# Fitting an antibody to an Imm33-like domain

The antibody covered a mixed surface on its target, a bacterial Imm33-like domain-containing protein: strands rich in aromatic side chains, together with loops and helical segments bearing acidic ones. Every structure and binding outcome here came from prediction, not measurement.

Target sequence: MNTVTAQIALCQQYGAAYVPSNEQLKVGLSRSVAEGVRPIHGVRYAPEADTTGWYIWAGEFSLADDFFQPVHLAHLTAWAPQVQPYLGLGPGWRFILDPEEDYVDVWFDDSLGVLT

Starting antibody Fv: VH: QVQLVESGGGVVRPGRSLRLSCAASGFIISFHYTNWVRQAPGKGLEWVAYIDMDRKEIYYRDSVKGRFTISRDDSKNTLYLQMNSLRTEDTAVYYCARNDVKVVPTFKGSIVITVWGLGTTVTVSS VL: DIVMTQSPLSLSVTPGEPASISCRSSQSVLDKNGLNFLDWYLQKPGHSPQLLIYLASIRGSGVPDRFSGSGSGTEYTLKISRVEAEDVGVYYCMQVYEFPLTFGQGTKLEIK

This is the structural model for those sequences.
């Protein structure tokens, strides 16, 4: 199944408009995602010039200055391919995934629109 | 569909124990941060205890340290508050509460209570 | 412990008129990143609390835009631009800067 087709289908499932994430743009990514920590959380803000608007972390959230690293989206799909279908969700959408438990929680957080 | 339901409240004499339960539905409790918050009759809200996702950070208000224990049974998706050596000043409605992480652009955030339970009443009187 | 002090402790408002509630902390709840770790809750009569505002100024999910928050450091304000009957209840500020977490005393809002 092609990536775009899977993303569009997932957006339809949740009643969300499809907002593509350009693979050459950046996400904020915690090291814990690459280390295989669970669960994986995602939240999307409005895309900007160099960013998809995605912030993705695993497990415990941290306020450390280096908690999120700006990486190109293509690297995220190498480390955590299970998030790829969700990356077409637009600003305001959030998810929590645990592939080992077959757990998926996806919701819209209308409080996020005011942050941009 | 996300819901927190407390149980285990009741009327007890000082010095006795109670265990409160908070059943979570619609989400996995171990993926979130959780608290107990109480409210004495006619009074304001008072934070009691907090537990993080991996149980490494657990905090209590001073007046309950050594008497109360927050815990979680992940197989039952349930948060607990074991209350020992109860005092009349512990009389309150007890709420369990779930935090969400609120990320803010520029890679910062806050851990904010967004889901509250229905509450269970504890009365400690002779 | 950070003591949170609300003012006024009660207020009575004509529907359609504005309301303003102050919250003062005994020490700053502004962090090194410029975030104010102050949340606002409303507890309607007979109900559990509900989130109104987080990080001093950001509305929670589903919260009407007549609610707004402002402030920094030790002084914070919740404003309601036009009070409606459904806004009746007790308003609490809460600092989430450091443990133990603490609430203000509450401000009871009533309709004249």
């Amino acid at each position: 199944m092609n990536t775009v087709t899977a993303q569009i289908a997932l957006c339809q499932q949740y009643g969300a408009a499809y907002v593509p994430s350009n693979e050459q743009l950046k996400v904020g990514l915690s090291r814990s995602v690459a280390e295989g920590v669970r669960p994986i959380h995602g939240v999307r803000y409005a895309p900007e010039a160099d960013t998809t608007g995605w912030y993705i972390w695993a497990g415990e959230f941290s306020l450390a200055d280096d908690f999120f690293q700006p990486v190109h989206l293509a690297h995220l799909t190498a480390w955590a391919p299970q998030v790829q279908p969700y990356l077409g969700l637009g600003p305001g959408w959030r998810f929590i995934l645990d592939p080992e438990e077959d757990y998926v929680d996806v919701w819209f957080d209308d409080s996020l629109g005011v942050l941009t | 569909q996300v819901q927190l339901v407390e149980s285990g409240g009741g009327v007890v004499r000082p010095g006795r124990s109670l265990r409160l339960s908070c059943a979570a539905s619609g989400f996995i409790i171990s993926f979130h941060y959780t608290n107990w918050v109480r409210q004495a009759p006619g009074k304001g809200l008072e934070w009691v205890a907090y537990i993080d996702m991996d149980r490494k950070e657990i905090y209590y208000r001073d007046s309950v340290k050594g008497r109360f224990t927050i815990s979680r049974d992940d197989s039952k998706n349930t948060l607990y508050l074991q209350m020992n050596s109860l005092r009349t000043e512990d009389t309150a409605v007890y709420y369990c509460a779930r935090n969400d992480v609120k990320v803010v652009p520029t890679f910062k955030g806050s851990i904010v209570i967004t889901v509250w339970g229905l509450g269970t009443t504890v009365t400690v009187s002779s | 412990d950070i003591v949170m002090t609300q003012s006024p402790l009660s207020l009575s408002v004509t529907p359609g008129e504005p309301a303003s509630i102050s919250c003062r902390s005994s020490q700053s709840v502004l962090d090194k990143n410029g975030l104010n770790f102050l949340d606002w809750y409303l507890q309607k009569p007979g109900h559990s609390p509900q989130l109104l505002i987080y990080l001093a100024s950001i509305r929670g999910s589903g919260v009407p835009d007549r609610f707004s928050g402002s402030g920094s450091g030790t002084e914070y304000t919740l404003k309601i631009s036009r009070v409606e009957a459904e806004d009746v209840g007790v308003y609490y500020c809460m600092q989430v800067y450091e443990f133990p977490l603490t609430f203000g005393q509450g401000t009871k809002l009533e309709i004249k």

Antibody residues are marked VH or VL, and unmarked residues belong to the target. Numbering is sequential along each chain rather than following an antibody scheme.

## Round 1: VL G60A

VL G60, in CDR-L2, only grazed target S111. With alanine there, the antibody was predicted to underperform the starting design, which remained the running best. No reliable pose emerged, leaving the loss unexplained.

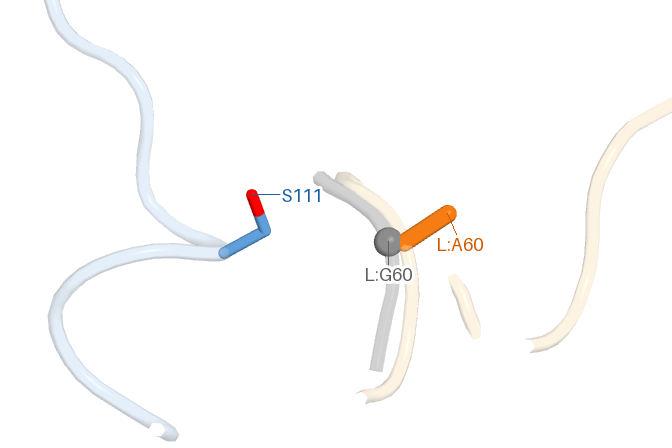
VL G60A near target S111, with the old side chain gray, the new one orange and target residues blue. Here and below, any dashes link polar atoms that lie close in one sampled model; the discussion ignores those that don't recur across predictions.

## Round 2: VH F31Y

VH F31, in CDR-H1, rested against target P39, D98 and Y103. With tyrosine, predicted binding rose sharply, and the substitution was carried forward.

The new ring kept those contacts, reached I96 and hydrogen-bonded to D98, while VH V104 gained contact with L115. The added hydroxyl probably gave the D98 carboxylate a partner without sacrificing aromatic packing.

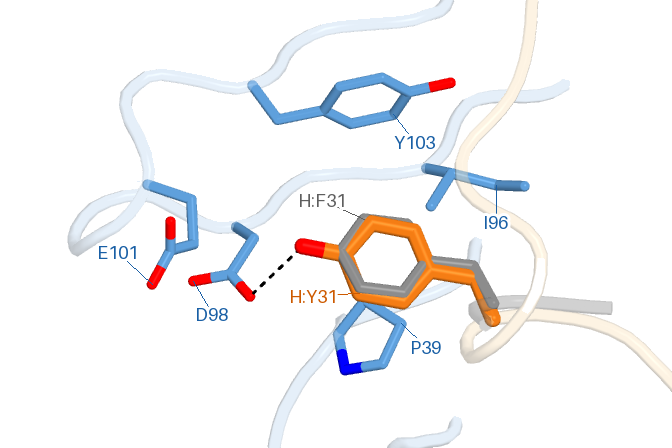
VH F31Y among target P39, I96, D98, E101 and Y103.

## Round 3: VH K102R

VH K102, in CDR-H3, formed a salt bridge with target D109 and a hydrogen bond with S111, close to positively charged R94. The arginine variant was a far weaker predicted binder than the running best and was dropped.

It could not be placed confidently. Arginine preserves the charge, so its bulkier tip may have fitted poorly beside R94.

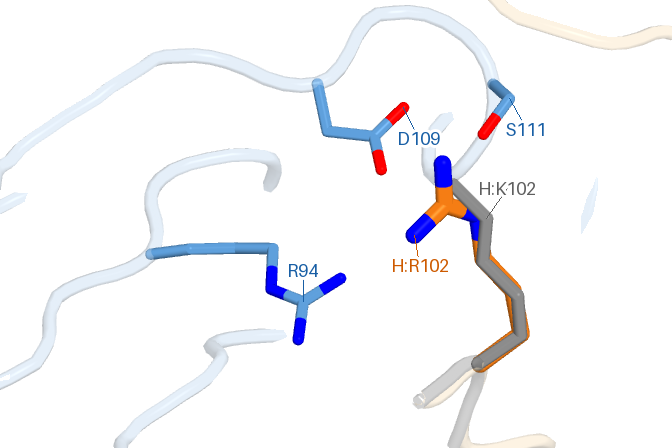
VH K102R with target R94, D109 and S111.

## Round 4: VH I28R

VH I28, in CDR-H1, lay against target Y103. Given arginine, the variant was expected to surpass the running best in binding, and it took over.

Arginine still touched Y103, added a backbone hydrogen bond to it and formed a salt bridge with E101. Its long stem probably preserved packing while delivering a complementary charge.

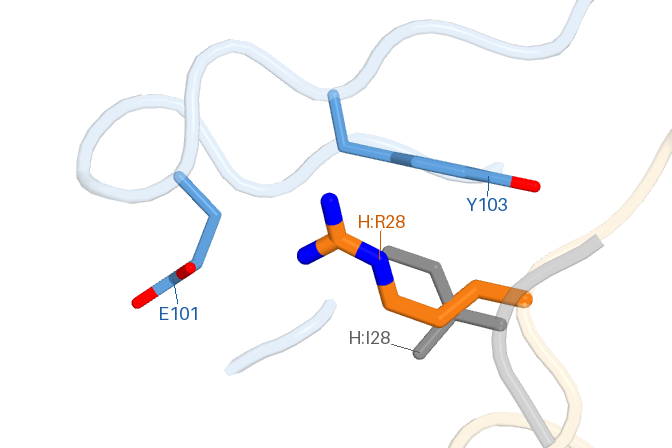
VH I28R beside target E101 and Y103.

## Round 5: VH G109R

VH G109, in CDR-H3, brushed target F61 and L63. Arginine here disfavored modelled binding and was not kept.

It packed against F61, L63 and F68 and hydrogen-bonded to the A64 backbone. Those gains do not explain the loss, though holding a charge among hydrophobic groups may have cost more than they repaid.

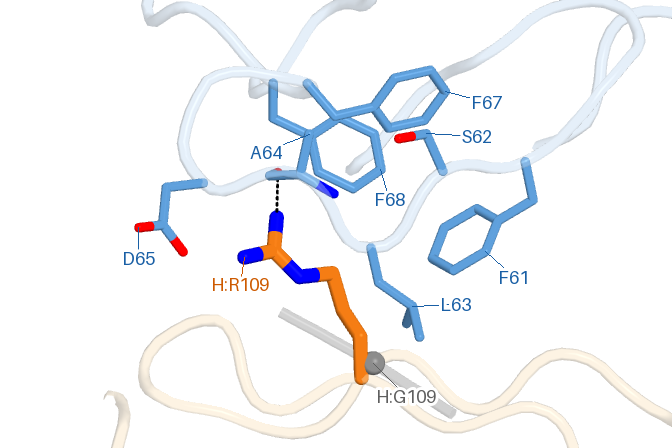
VH G109R near target F61, L63, A64 and F68.

## Round 6: VH Y31L

VH Y31 contacted target P39, I96 and Y103 and hydrogen-bonded to D98. Leucine made the antibody bind far worse in the prediction, so tyrosine stayed.

The pose was uncertain, but leucine lacks both the flat ring and the hydroxyl, suggesting that hydrophobicity alone was insufficient.

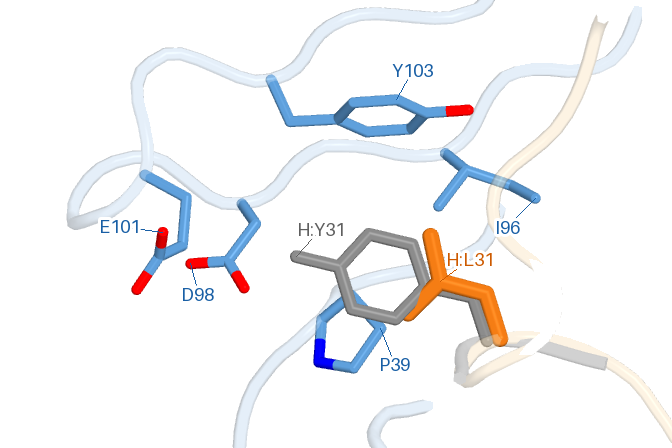
VH Y31L among target P39, I96, D98, E101 and Y103.

## Round 7: VH F107G

VH F107, in CDR-H3, pressed against target G28, Y55, F68 and P70. The antibody carrying glycine greatly outperformed the running best in computed binding and replaced it.

The backbones of VH G107 and VH P105 now hydrogen-bonded to Y55, VH K108 bonded to the L63 backbone, and VH M53 contacted P39. Besides the ring's contacts, packing was lost between VH Y31 and I96, VH V103 and F68, and VH I111 and F61. Removing the ring plausibly let the loop settle into better hydrogen-bonding geometry.

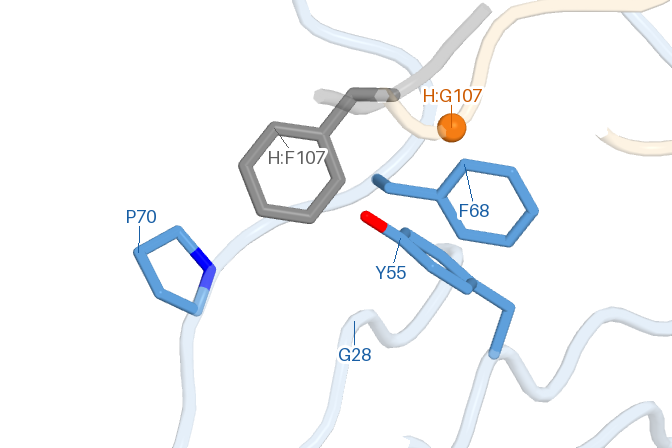
VH F107G with target G28, Y55, F68 and P70.

## Round 8: VL S61G

VL S61, in CDR-L2, hydrogen-bonded to target D110. With glycine, predicted binding stayed put, and serine was retained.

Glycine only skimmed D110 and S111. The lost bond probably contributed little, as is common when water can take its place.

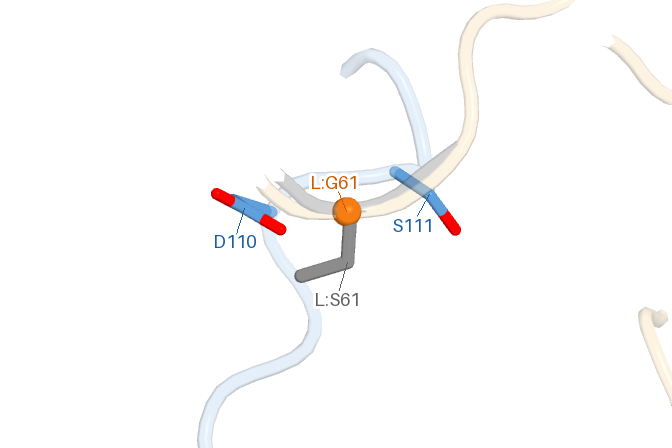
VL S61G beside target D110 and S111.

## Round 9: VL G60A

VL G60, still grazing target S111, was again replaced by alanine, now in the updated antibody. This variant bound about as well as the running best in the model and was not kept.

Alanine made similarly faint contact, while hydrogen bonds from VL Y54 to the S111 backbone and VL G62 to D110 disappeared. The contrast with round 1 suggests that a substitution's effect can depend on its background.

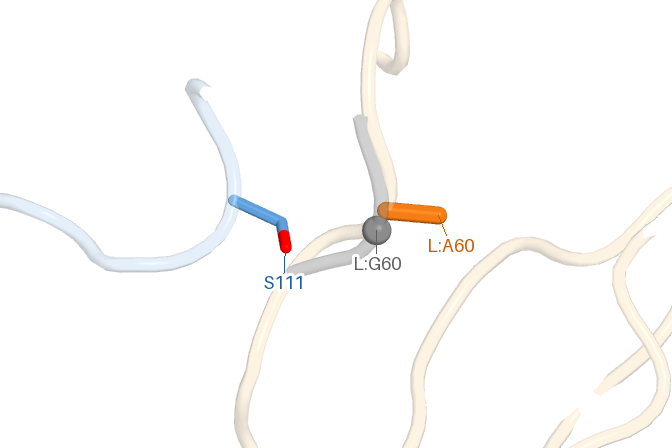
VL G60A beside target S111.

## Round 10: VL S61E

VL S61 offered its hydrogen bond to target D110. Given glutamate, the variant was expected to roughly equal the running best in binding, so serine remained.

Glutamate lay against D109, near the negative charges of both D109 and D110. Packing or solvent screening may have offset the repulsion.

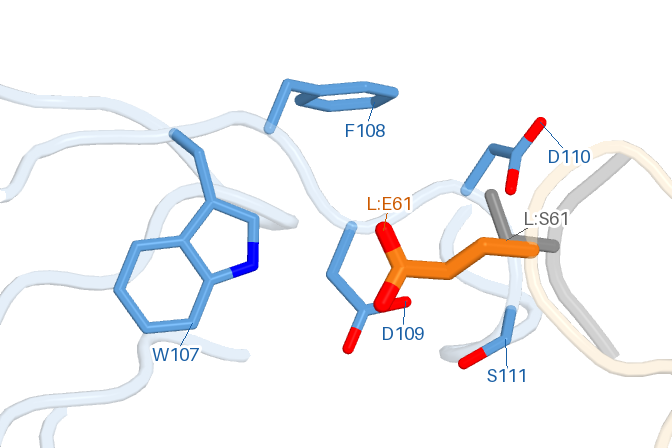
VL S61E near target W107 through S111.

## Round 11: VL Y54Q

VL Y54, a framework residue, leaned on target S111 and hydrogen-bonded to its side chain and backbone. Glutamine disfavored predicted binding and was discarded.

It scarcely reached S111. VH K102 moved away from R94 and engaged the S111 backbone and L112 but lost its D109 salt bridge, while VH K108 lost packing against L63. Tyrosine may therefore have both held S111 and helped position CDR-H3.

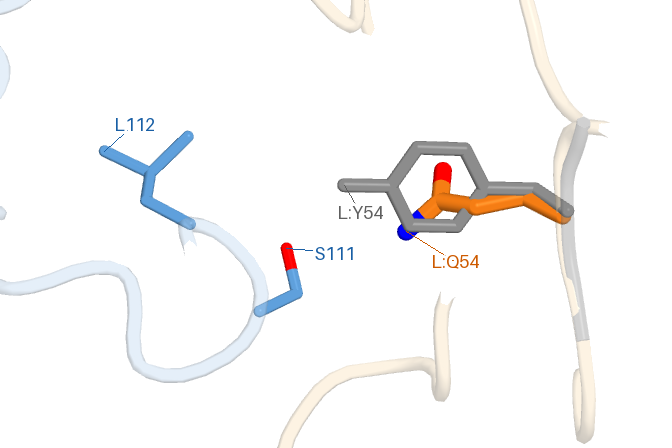
VL Y54Q with target S111 and L112.

## Round 12: VH F27Y

VH F27, in CDR-H1, made only glancing contact with target Y103. Tyrosine made little difference to computed binding and was not adopted. Its contact was equally marginal, and the hydroxyl apparently found no partner on the target.

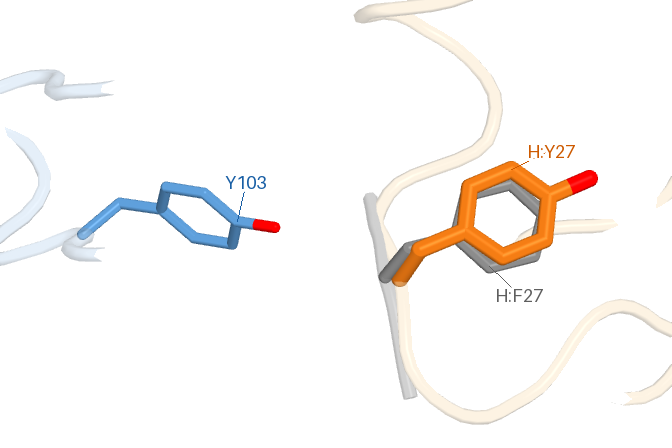
VH F27Y near target Y103.

## Round 13: VH R28S

VH R28 rested against target E101 and Y103, forming a salt bridge with E101. The antibody carrying serine was predicted to underperform the running best, so arginine stayed.

Serine touched Y103 and made a backbone hydrogen bond to it. VH Y31 regained I96, and VL Y54 lost packing against S111. Both serine and isoleucine lacked the salt bridge, making it the likely source of arginine's advantage.

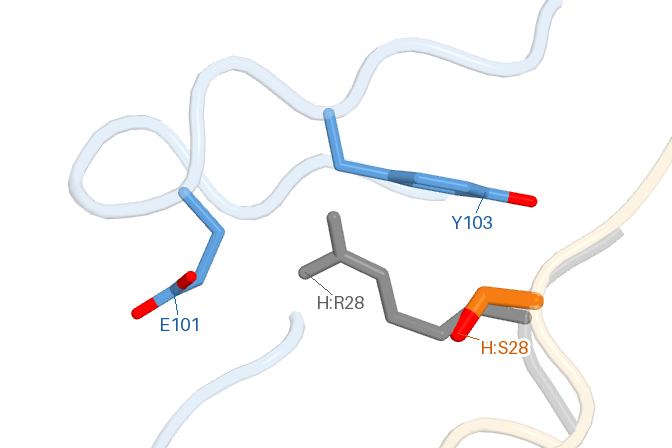
VH R28S beside target E101 and Y103.

## Round 14: VH V101I

VH V101, in CDR-H3, nestled against target W57 and F61, its backbone hydrogen-bonding to R94. With isoleucine, modelled binding held about steady, and valine was retained.

The same contacts persisted, although VH M53 lost P39. The extra carbon seemed tolerated but unrewarded.

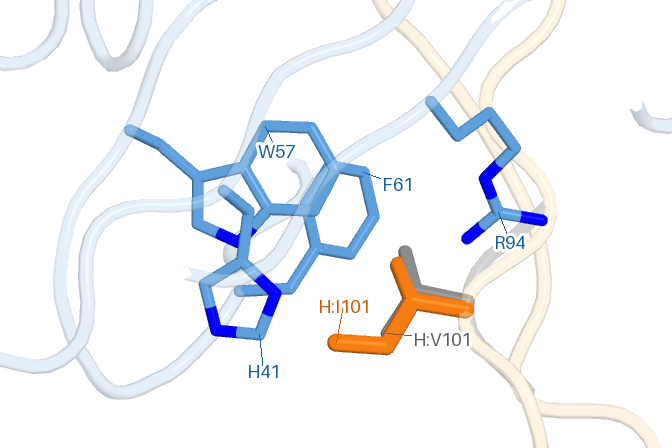
VH V101I among target H41, W57, F61 and R94.

## Round 15: VL G60E

VL G60 lay just within reach of target S111. The glutamate variant was much like the running best in predicted binding and was set aside.

Its charge sat near acidic D109, and the hydrogen bonds lost in round 9 disappeared again. New contacts may have compensated: VL I58 met S111, and VL S61 hydrogen-bonded to D109.

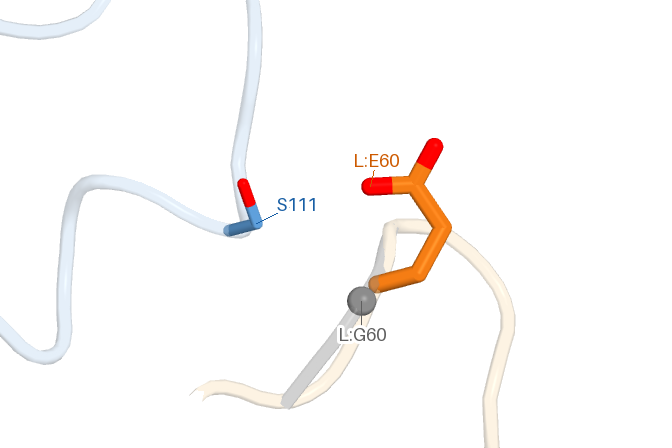
VL G60E near target S111.

## Round 16: VL F37Y

VL F37, in CDR-L1, touched target L63 only lightly. Given tyrosine, the variant was expected to bind about as well as the running best, which stood unchanged. Contact remained faint, suggesting that the hydroxyl added nothing useful.

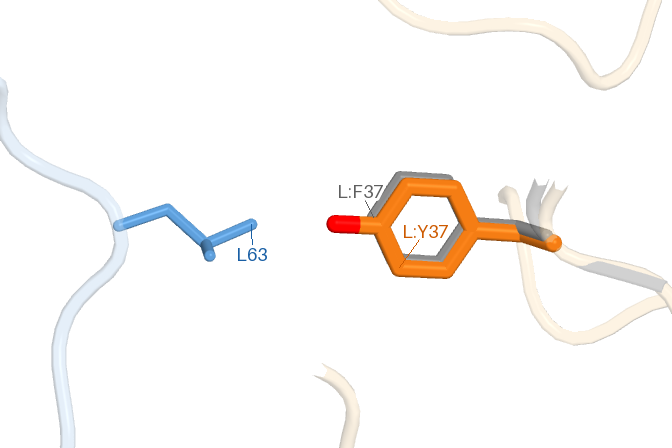
VL F37Y beside target L63.

## Round 17: VH K108Y

VH K108, in CDR-H3, lay along target L63, hydrogen-bonded to its backbone and formed a salt bridge with D65. Tyrosine had a roughly neutral influence on predicted binding and was not kept.

It exchanged those contacts for a hydrogen bond to D65, suggesting that positive charge was dispensable here.

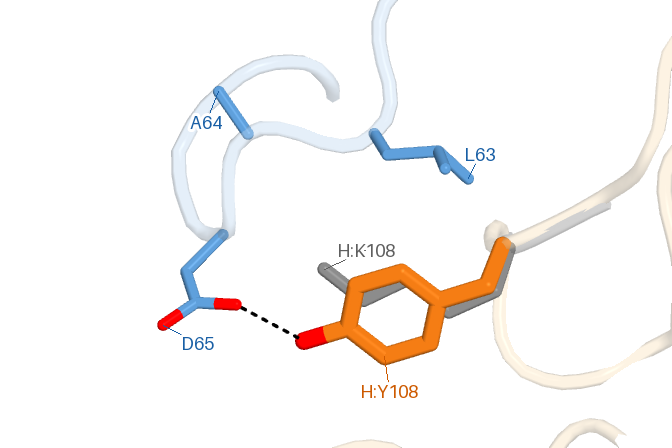
VH K108Y with target L63, A64 and D65.

## What this target wants from a binder

The best design overall carried VH I28R+F31Y+F107G and was predicted to bind far better than the start.

Final sequence: VH: QVQLVESGGGVVRPGRSLRLSCAASGFRISYHYTNWVRQAPGKGLEWVAYIDMDRKEIYYRDSVKGRFTISRDDSKNTLYLQMNSLRTEDTAVYYCARNDVKVVPTGKGSIVITVWGLGTTVTVSS VL: DIVMTQSPLSLSVTPGEPASISCRSSQSVLDKNGLNFLDWYLQKPGHSPQLLIYLASIRGSGVPDRFSGSGSGTEYTLKISRVEAEDVGVYYCMQVYEFPLTFGQGTKLEIK

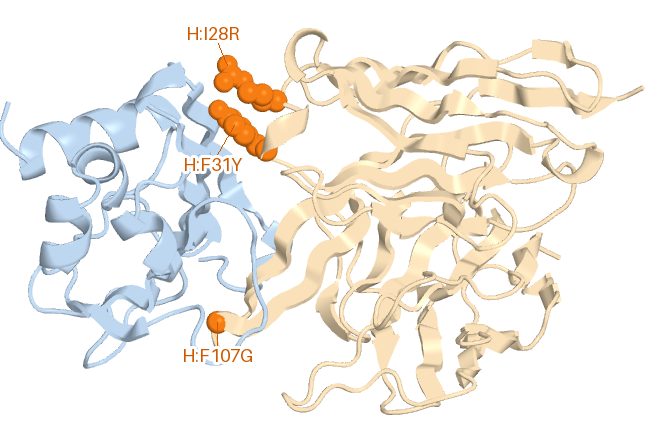
The final complex, with the target pale blue, the antibody pale orange and side chains differing from the start as orange spheres.

In CDR-H1, the predictions favored arginine at VH 28 to reach target E101, and tyrosine at VH 31 to combine ring packing with a hydrogen bond to D98. In CDR-H3, they favored lysine at VH 102 for D109 and glycine at VH 107 for backbone bonding to Y55, accepting valine or isoleucine at VH 101 against W57 and F61. They also favored tyrosine at VL 54 against S111. VH V103 on the aromatic strands and VH Y33 and CDR-H2 around E60 also formed part of the interface but were never varied.

The predictions argued against arginine at VH 102 or VH 109, leucine at VH 31, serine at VH 28, phenylalanine at VH 107 and glutamine at VL 54. Substitutions tried at VH 27, VH 108, VL 37, VL 60 and VL 61 offered no predicted gain. Overall, well-placed polar partners appeared to matter more than added bulk.